# Side-chain replacements in a minibinder against latexin

A glutamine on one strand of latexin made a landmark of the binding site, with successive turns of a binder helix resting against it. Around it lay hydrophobic and polar strand residues, bordered by loops and by helices bearing positive charges. The target was latexin from birds of the group Neognathae, and the binder was a helical minibinder of 87 residues.

Target sequence: MELPPSHHSATRAAALAASYLSYQRGSPGRGLALRAVRSGRRQDIDGVGHKYHLELVLEDVLDKDSTVNCTAEVLYHLGNKNIAPDVQFTIEGELKNTDEADNIFYNRIKSLEKELVAENVPDNHGNISPEMEPIRLLAWVASGYVMWQNSTENTKFQLAQIKHVKQVKRSDEYLEFNYMILLHEMVSQEIIPWQMTVLWHPQHGVQVTRESRQPKHALE

Starting binder sequence: MKTKEEIKKDVKEVMEELKGLYKAGLATKEDWQEAADKLYKIVGKHEPLIKFIIGQLRDYLNNTDFSDEEIDQLFENAAKQIVKLLE

Predicted complex (target, then binder):
């Protein structure tokens, strides 16, 4: 079934694909966001679920002129199991190289005497310091995992804020951050506190090792 | 000091005015900003979240086709969530 690119089911599936792709390919120097849906089609698979076939444009969070075209397939499962949607994608072209920025960030964090701790990113005025940009993009990328694992056909998540972040020192080469983020669910308009533990290494990428939805009082 | 019911009423009035402007095709960028400012003054806290919710609602509505009923539900949901920030 062909879907207009502006149809709300197409935009929700596209947002999930962008979140998944941002988690799979992102870094503290590279966050990806949905810019446009160019085409959409829904395929109903009896006894399995609904598969969306999408042509997308993604943009770099830090550089809106940097875009890539992408095709994606998103399968939402029907049934009593809380199975995350299956996502497959193909990027047309190349993502920007961020190795230099990522290595600078890595070395800066490794050299800190005290663990990094921060609150309210962005702050109460909507500002983000340059030093915190890689921390924000890492949260953006890692939150893609949380959104992917918890999305349904009827949800559209996005990252609203980092309430709190704390670096945890490790004995290996990985950086570890414990985030308290706020997610915004666009259908219900709900603001949801979520904890996630994020590992990152410039050579091995991003991994969310633990995450959980938090009670509303965590907004404070 | 306003009661919770007075706050609910005031938030609903702001959101209904904004919805009316949006449905008429008359909502300007300044109208969305003014609504967010009014909501912050009513609630008294959570300014960045209120501005985020209102900005994202605007962007969603501007980039996605919705029926009148779906628009009504989005504005109602946003109003409810803004009031819940006091809880």
């Amino acid at each position: 079934m062909e879907l207009p690119p502006s149809h709300h089911s197409a935009t929700r599936a596209a947002a999930l694909a962008a979140s998944y792709l941002s988690y799979q390919r992102g870094s503290p120097g590279r966050g990806l966001a949905l810019r446009a849906v160019r085409s959409g089609r829904r395929q109903d698979i009896d006894g399995v679920g609904h598969k969306y076939h999408l042509e997308l444009v993604l943009e770099d969070v830090l550089d809106k002129d940097s875009t890539v075209n992408c095709t994606a397939e998103v399968l939402y499962h029907l049934g009593n199991k809380n199975i995350a949607p299956d996502v497959q994608f193909t990027i047309e072209g190349e993502l920007k190289n961020t190795d230099e920025a990522d290595n600078i960030f890595y070395n800066r964090i490794k050299s800190l005497e005290k663990e990094l701790v921060a609150e309210n990113v962005p702050d109460n005025h909507g500002n983000i310091s340059p030093e915190m940009e890689p921390i924000r993009l890492l949260a953006w990328v890692a939150s893609g995992y949380v959104m992917w694992q918890n999305s349904t056909e009827n949800t559209k998540f996005q990252l609203a804020q980092i309430k709190h972040v704390k670096q945890v020192k490790r004995s290996d080469e990985y950086l570890e951050f414990n985030y308290m983020i706020l997610l915004h669910e666009m259908v219900s308009q709900e603001i949801i506190p979520w904890q996630m533990t994020v590992l990152w290494h410039p050579q091995h990428g991003v991994q969310v090792t633990r995450e959980s939805r938090q009670p509303k009082h965590a907004l404070e | 000091m306003k009661t919770k019911e007075e706050i609910k009423k005031d938030v609903k009035e702001v959101m209904e005015e904004l919805k009316g402007l949006y449905k008429a095709g008359l909502a300007t960028k300044e109208d969305w900003q003014e609504a967010a400012d009014k909501l912050y003054k009513i609630v008294g806290k959570h300014e960045p979240l209120i501005k985020f919710i209102i900005g994202q609602l605007r962007d969603y509505l501007n980039n996605t086709d919705f029926s009148d009923e779906e628009i009504d539900q989005l504005f109602e949901n946003a109003a409810k969530q803004i009031v819940k920030l006091l809880e």

That glutamine, target Gln189, met the binder's helix 4. Helix 3 lay across target Gln158, Ala160, Leu182, His184 and Ile191, while the loop between these helices reached target Ser6 and His8. Each round made one replacement in the best design so far. All structures and outcomes were computed predictions for the interface, and none was measured.

## Round 1: Leu74 to Gly

Changing Leu74 to Gly was predicted to impair binding severely. This helix 4 leucine had lightly touched target Met186, Val187 and Gln189, whereas glycine only grazed Gln189. Binder Glu87 also lost its salt bridge to target Lys216, although Gln56 and Tyr60 gained contacts. Glycine may have left a cavity and loosened the helix, and leucine was kept.

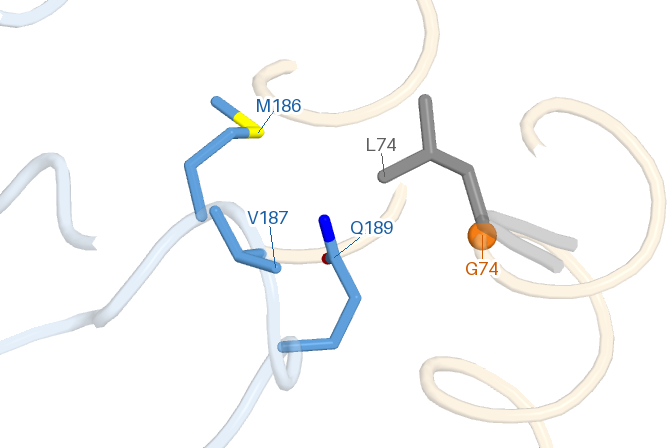
Leu74 to Gly, with the old side chain in gray, the new residue in orange, and target Met186, Val187 and Gln189 in blue. The close-ups each come from a single predicted structure, whose polar contacts are dashed; a bond that most other predictions lack is treated as absent in the text.

## Round 2: Leu74 to Val

Predicted affinity following Leu74 to Val turned out far lower. Valine brushed target Gln189 but no longer reached Met186 or Val187. Hydrophobic character alone seemed insufficient, perhaps because valine is shorter than leucine and branches close to the backbone, which suits a helix poorly. Leucine stayed.

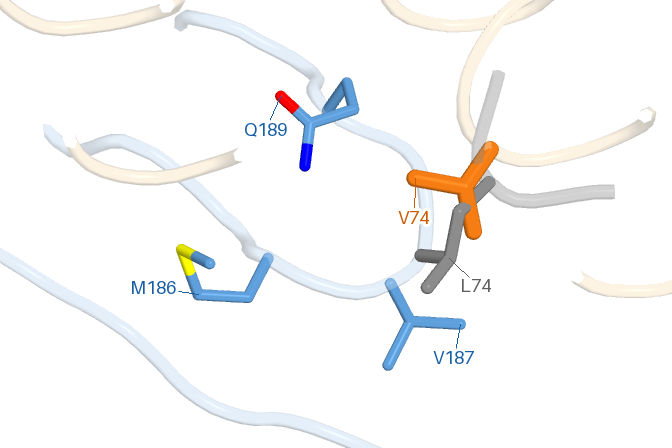
Leu74 to Val, beside target Met186, Val187 and Gln189.

## Round 3: Asp65 to Asn

In the Asp65 to Asn variant, modelled binding was about as strong as in the best design so far. Both residues joined the binder's loop to target Ser6 through a hydrogen bond between backbones and a further hydrogen bond. The negative charge therefore appeared dispensable, but its removal offered no advantage, and aspartate remained.

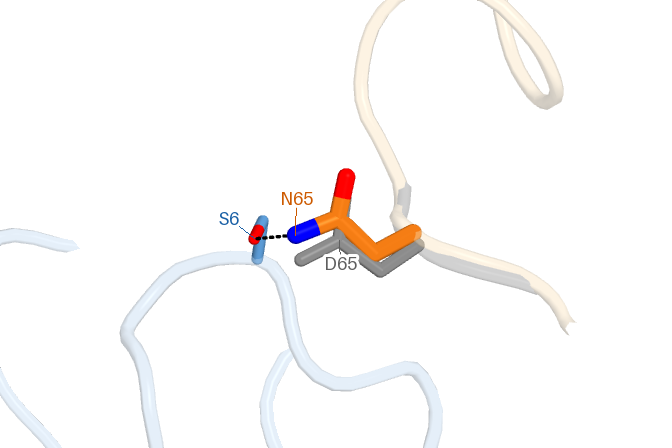
Asp65 to Asn, beside target Ser6.

## Round 4: Asp65 to His

The Asp65 to His variant was predicted to bind on a par with the best design so far. Histidine preserved the backbone pairing with target Ser6 and gave up the additional hydrogen bond, which suggested that the latter contributed little. The replacement was not adopted.

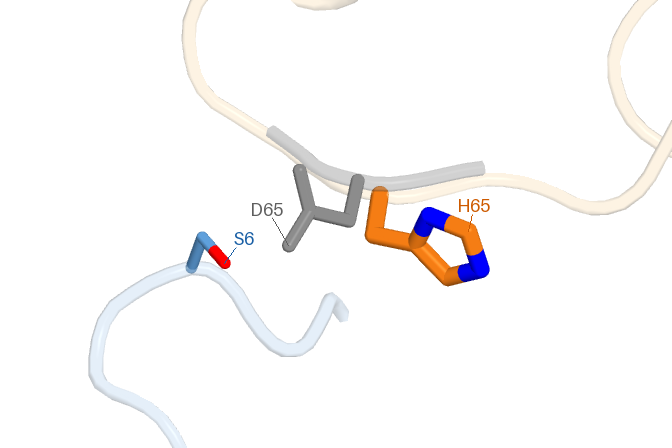
Asp65 to His, beside target Ser6.

## Round 5: Tyr60 to Arg

For the Tyr60 to Arg variant, computed binding was far worse. The helix 3 tyrosine had rested against target Lys156 and Met186, where a ring can cover the nonpolar parts of both side chains. The arginine variant could not be placed reliably, so its contacts were unknown. Losing the ring and bringing a positive charge near Lys156 were plausible causes, and tyrosine was retained.

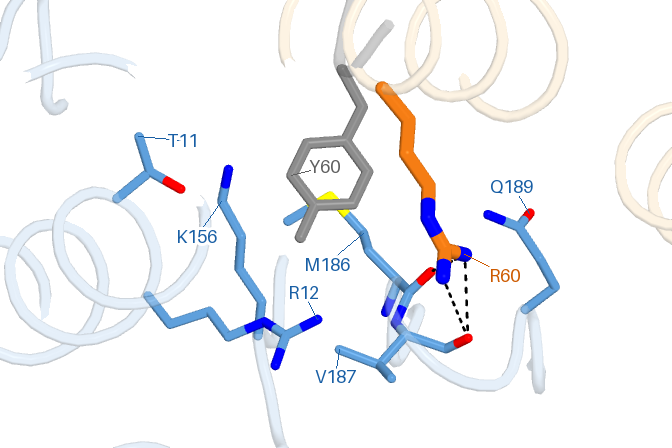
Tyr60 to Arg, with target Thr11, Arg12, Lys156, Met186, Val187 and Gln189.

## Round 6: Leu85 to Val

This round examined Leu85 to Val, which diminished predicted binding. Near the end of helix 4, leucine had made no persistent contact with the target. Valine grazed target Lys216, and binder Ile53 gained packing against target His184. These contacts did not explain the decline, though poorer support for the helix was possible. Leucine was kept.

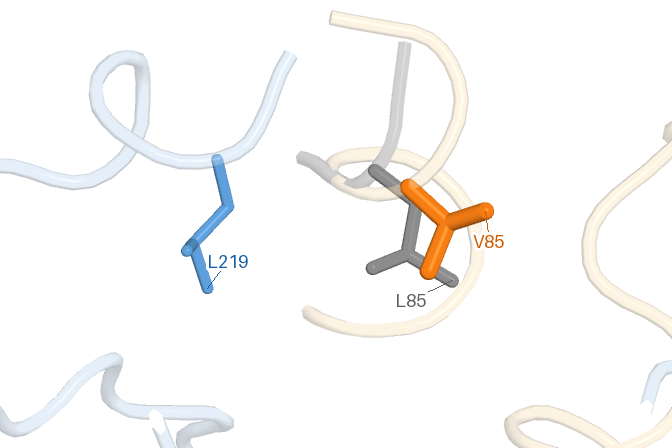
Leu85 to Val, shown with target Leu219.

## Round 7: Ile53 to Asn

According to the prediction, Ile53 to Asn probably impaired binding. Isoleucine on helix 3 had lain against target Ile191. Asparagine kept that contact and added packing and a hydrogen bond to target His184, but binder Phe52 lost its contact with His184, and Glu87 its salt bridge to target Lys216. Burying an amide strips it of water, a cost the new hydrogen bond may not have repaid. Isoleucine stayed.

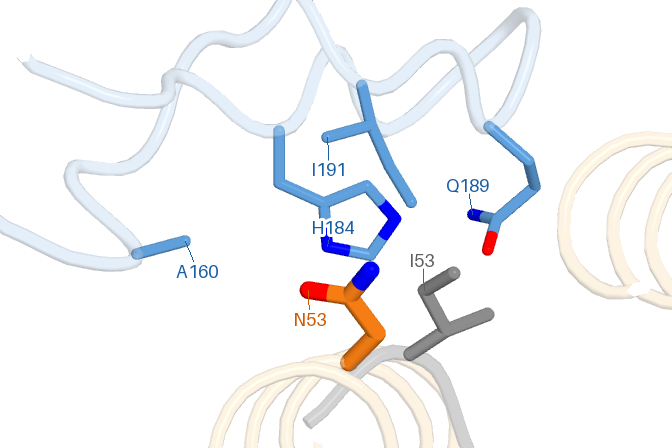
Ile53 to Asn, among target Ala160, His184, Gln189 and Ile191.

## Round 8: Asp65 to Gln

Computed affinity following Asp65 to Gln was essentially unchanged. Like histidine, glutamine held target Ser6 only through the backbone. Together with the asparagine result, this suggested that the main chain did the useful work at this position. Aspartate was again retained.

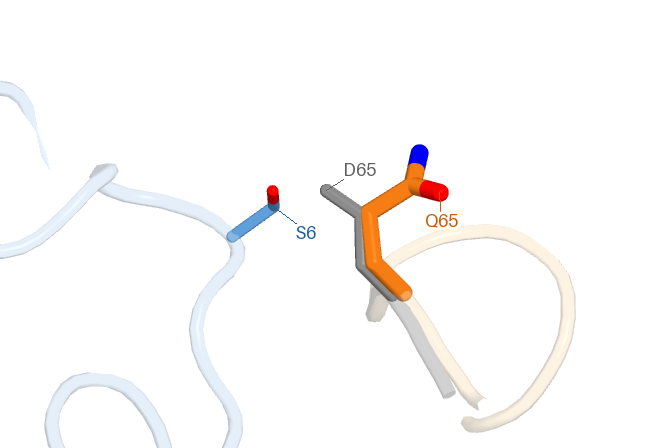
Asp65 to Gln, beside target Ser6.

## Round 9: Gln81 to Glu

In the Gln81 to Glu variant, the predicted association with the target was stronger than in the best design so far. Glutamate preserved the packing of this helix 4 position against target Gln189, Glu190 and Ile191. It added a hydrogen bond to the Ile191 backbone and a salt bridge to target Lys216, while binder Glu87 lost its own bridge to that lysine.

A carboxylate of nearly the same shape as the amide could thus accept a backbone hydrogen bond and pair with a charge, which likely accounted for the gain. Glu81 was carried forward.

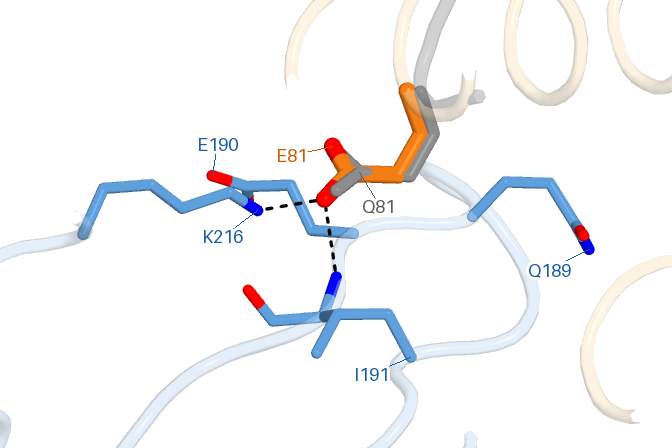
Gln81 to Glu, with target Gln189, Glu190, Ile191 and Lys216.

## Round 10: Leu74 to Ile

Leu74 to Ile gave a binder expected to hold more loosely than the best design so far. In the design carrying Glu81, leucine sat against target Val187, whereas isoleucine leaned on Gln189 instead. Because the two side chains are isomers, the result pointed to shape, with branching near the backbone apparently a poor fit. Leucine remained.

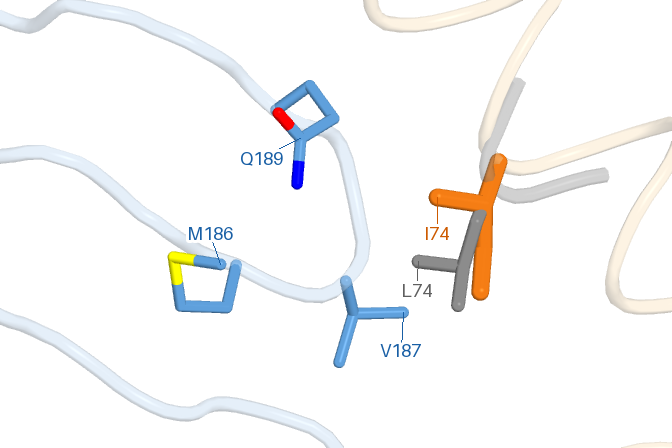
Leu74 to Ile, beside target Met186, Val187 and Gln189.

## Round 11: Phe66 to Leu

For the Phe66 to Leu variant, the modelled interface bound better. Phenylalanine in the binder's loop had packed against target His8, which leucine only skimmed. Elsewhere, binder Tyr60 gained packing against target Thr11 and a hydrogen bond to Arg12, while binder Gln56 lost its hydrogen bond to target Gln158 and its contact with Met186.

The smaller side chain may have let helix 3 settle differently, although this mixture of gains and losses left the cause uncertain. Leu66 was carried forward.

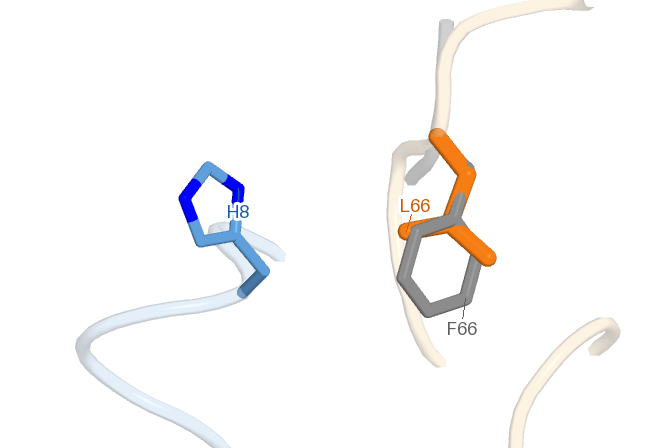
Phe66 to Leu, beside target His8.

## Round 12: Leu74 to Glu

Here the replacement was Leu74 to Glu, and predicted binding fell sharply. Leucine had rested on target Val187, but no dependable arrangement emerged for the glutamate variant. A charged group was presumably costly in this nonpolar setting, consistent with a position that preferred both the chemistry and the shape of leucine. The replacement was discarded.

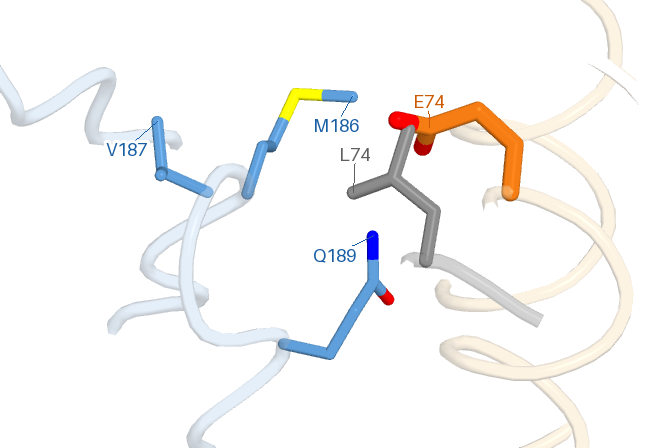
Leu74 to Glu, with target Met186, Val187 and Gln189.

## Round 13: Ala78 to Thr

Ala78 to Thr probably made no difference to binding, as modelled. Threonine kept the contact that this helix 4 alanine had made with target Gln189 and added a hydrogen bond to it. Binder Glu81, however, stopped packing against target Ile191, and the two effects may have cancelled. Alanine was kept.

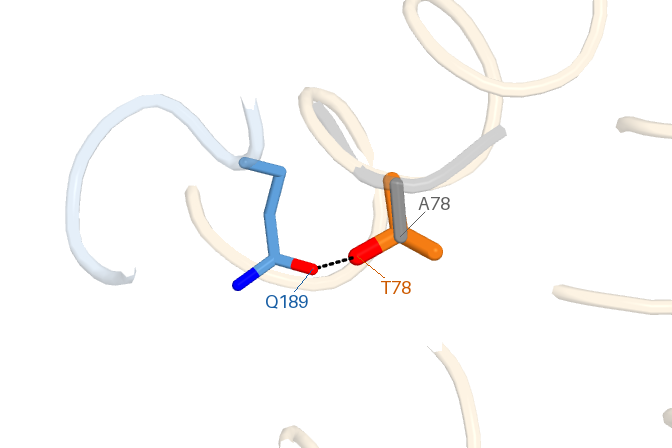
Ala78 to Thr, beside target Gln189.

## Round 14: Glu81 to Lys

Predicted affinity after Glu81 to Lys came out much lower. Lysine still lay against target Gln189 and Glu190 and formed a salt bridge with the latter, but it lost the packing and backbone hydrogen bond at Ile191 and the bridge to Lys216. Both binder Lys81 and Lys84 now stood near that target lysine. Repulsion and the lost contacts seemingly outweighed the new ion pair, and glutamate stayed.

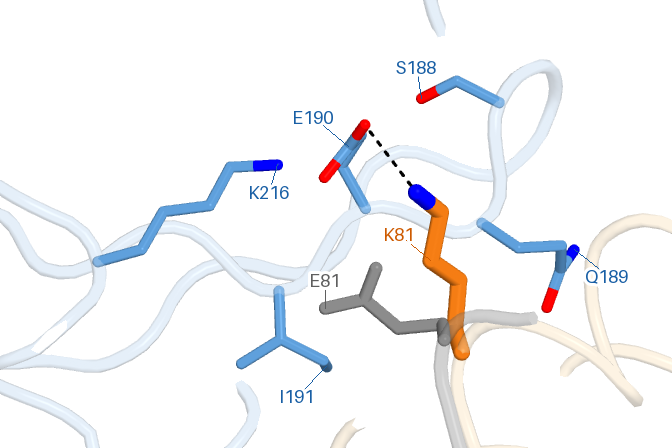
Glu81 to Lys, with target Ser188, Gln189, Glu190, Ile191 and Lys216.

## Round 15: Asn77 to Tyr

In the Asn77 to Tyr variant, the computed hold on the target was weaker than in the best design so far. Both residues reached from helix 4 to target Ser188 and Gln189, but only asparagine formed a hydrogen bond to the Val187 backbone. The larger ring apparently could not substitute for a short, well-placed amide, and asparagine was retained.

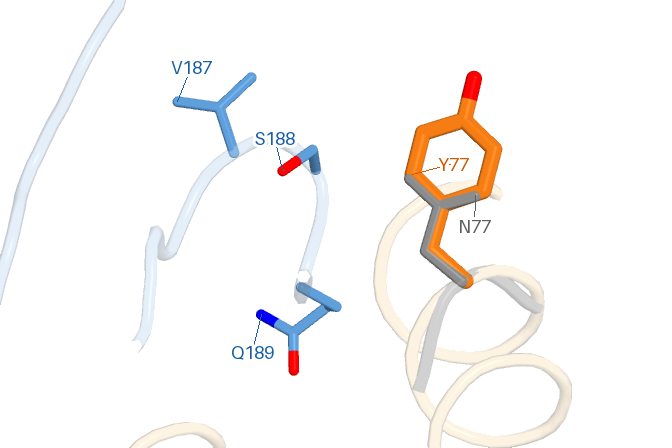
Asn77 to Tyr, with target Val187, Ser188 and Gln189.

## Round 16: Pro48 to Tyr

Pro48 to Tyr gave a binder predicted to be tighter than the best design so far. Early in helix 3, proline had touched only target Asn124. Tyrosine spread across target Pro122, Asn124, Gly126, Ala160 and Gln161, formed a hydrogen bond to the Ala160 backbone, and paired its own backbone with that of Asn124. Binder Glu47 also gained a hydrogen bond to target His125.

The ring probably filled space between the target's loop and strand, and removing proline supplied a backbone NH able to donate a hydrogen bond. Either feature could have helped. Tyr48 was carried forward.

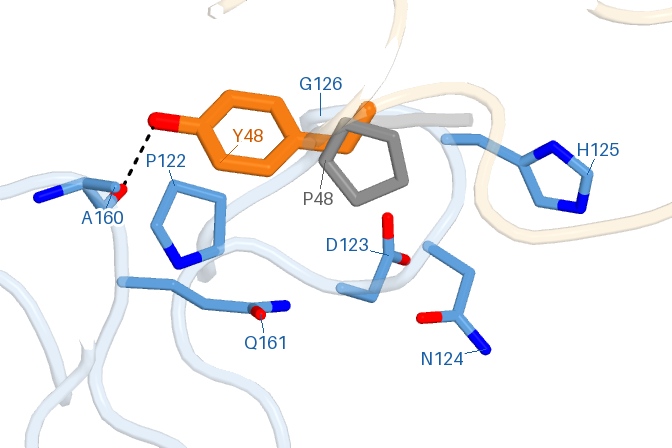
Pro48 to Tyr, with the target loop from Pro122 to Gly126 and target Ala160 and Gln161.

## Round 17: Glu87 to His

For the Glu87 to His variant, the modelled interface bound much as before. Either side chain at the binder's last position made only glancing contact with target Glu220. Since Glu87 no longer paired with target Lys216, there seemed to be little to lose or gain at this edge. Glutamate remained.

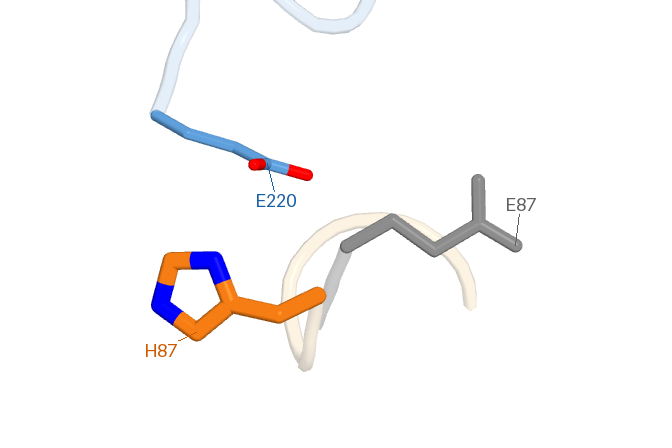
Glu87 to His, beside target Glu220.

## Round 18: Gln56 to His

This round tested Gln56 to His, which left predicted binding about the same. The helix 3 glutamine had rested against target His184. Histidine formed hydrogen bonds to target Lys156 and His184 and packed against Gln158, His184 and Met186. The contacts did not explain why this richer network brought no benefit, though the cost of burying polar groups may have offset it. Glutamine was kept.

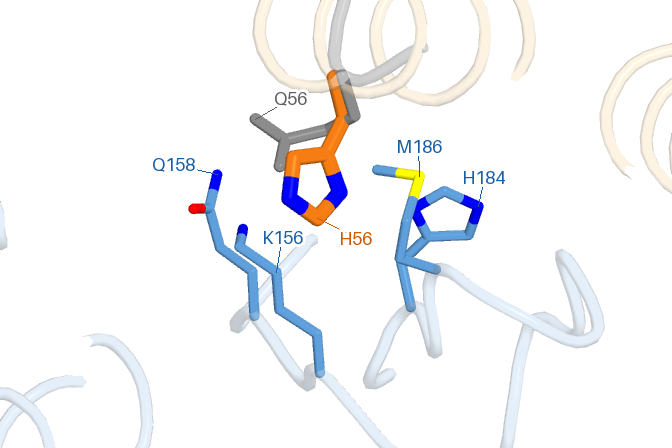
Gln56 to His, among target Lys156, Gln158, His184 and Met186.

## The resulting design and the target's preferences

The best design overall combined Gln81 to Glu, Phe66 to Leu and Pro48 to Tyr. It was predicted to bind far better than the starting design, and its interface was modelled with confidence.

Final binder sequence: MKTKEEIKKDVKEVMEELKGLYKAGLATKEDWQEAADKLYKIVGKHEYLIKFIIGQLRDYLNNTDLSDEEIDQLFENAAKEIVKLLE

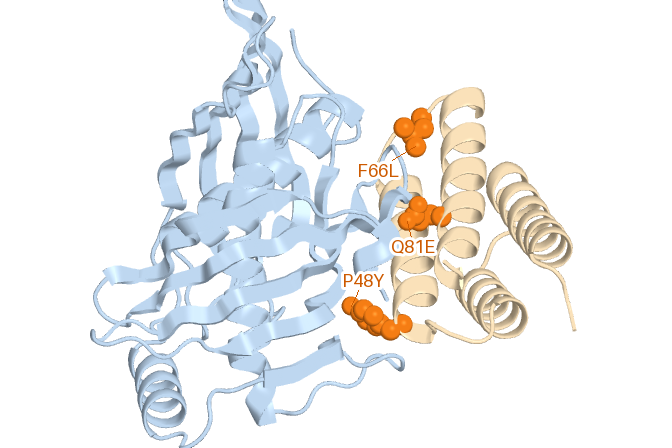
The whole final complex, with the target in pale blue, the binder in pale orange, and the changed side chains Tyr48, Leu66 and Glu81 as orange spheres.

On binder helix 3, the predictions favored aromatic and hydrophobic side chains: Tyr48 between the target's Asn124 loop and Ala160, Ile53 against target Ile191, and Tyr60 among target Thr11, Arg12, Lys156 and Met186. Binder Leu49 and Phe52 completed this face but were never varied. On helix 4, they favored Leu74 beside target Val187, the short amide of Asn77 at that residue's backbone, and the carboxylate of Glu81 between target Ile191 and Lys216. Leucine was also preferred to phenylalanine at binder position 66 and to valine at 85, despite little direct contact.

Binder positions 56, 65, 78 and 87 tolerated the replacements tried, and an extra hydrogen bond was no guarantee of improvement. The predictions favored avoiding a small, beta-branched or acidic residue at 74, a positive charge at 60 or 81, a polar amide at 53, and a bulky ring at 77.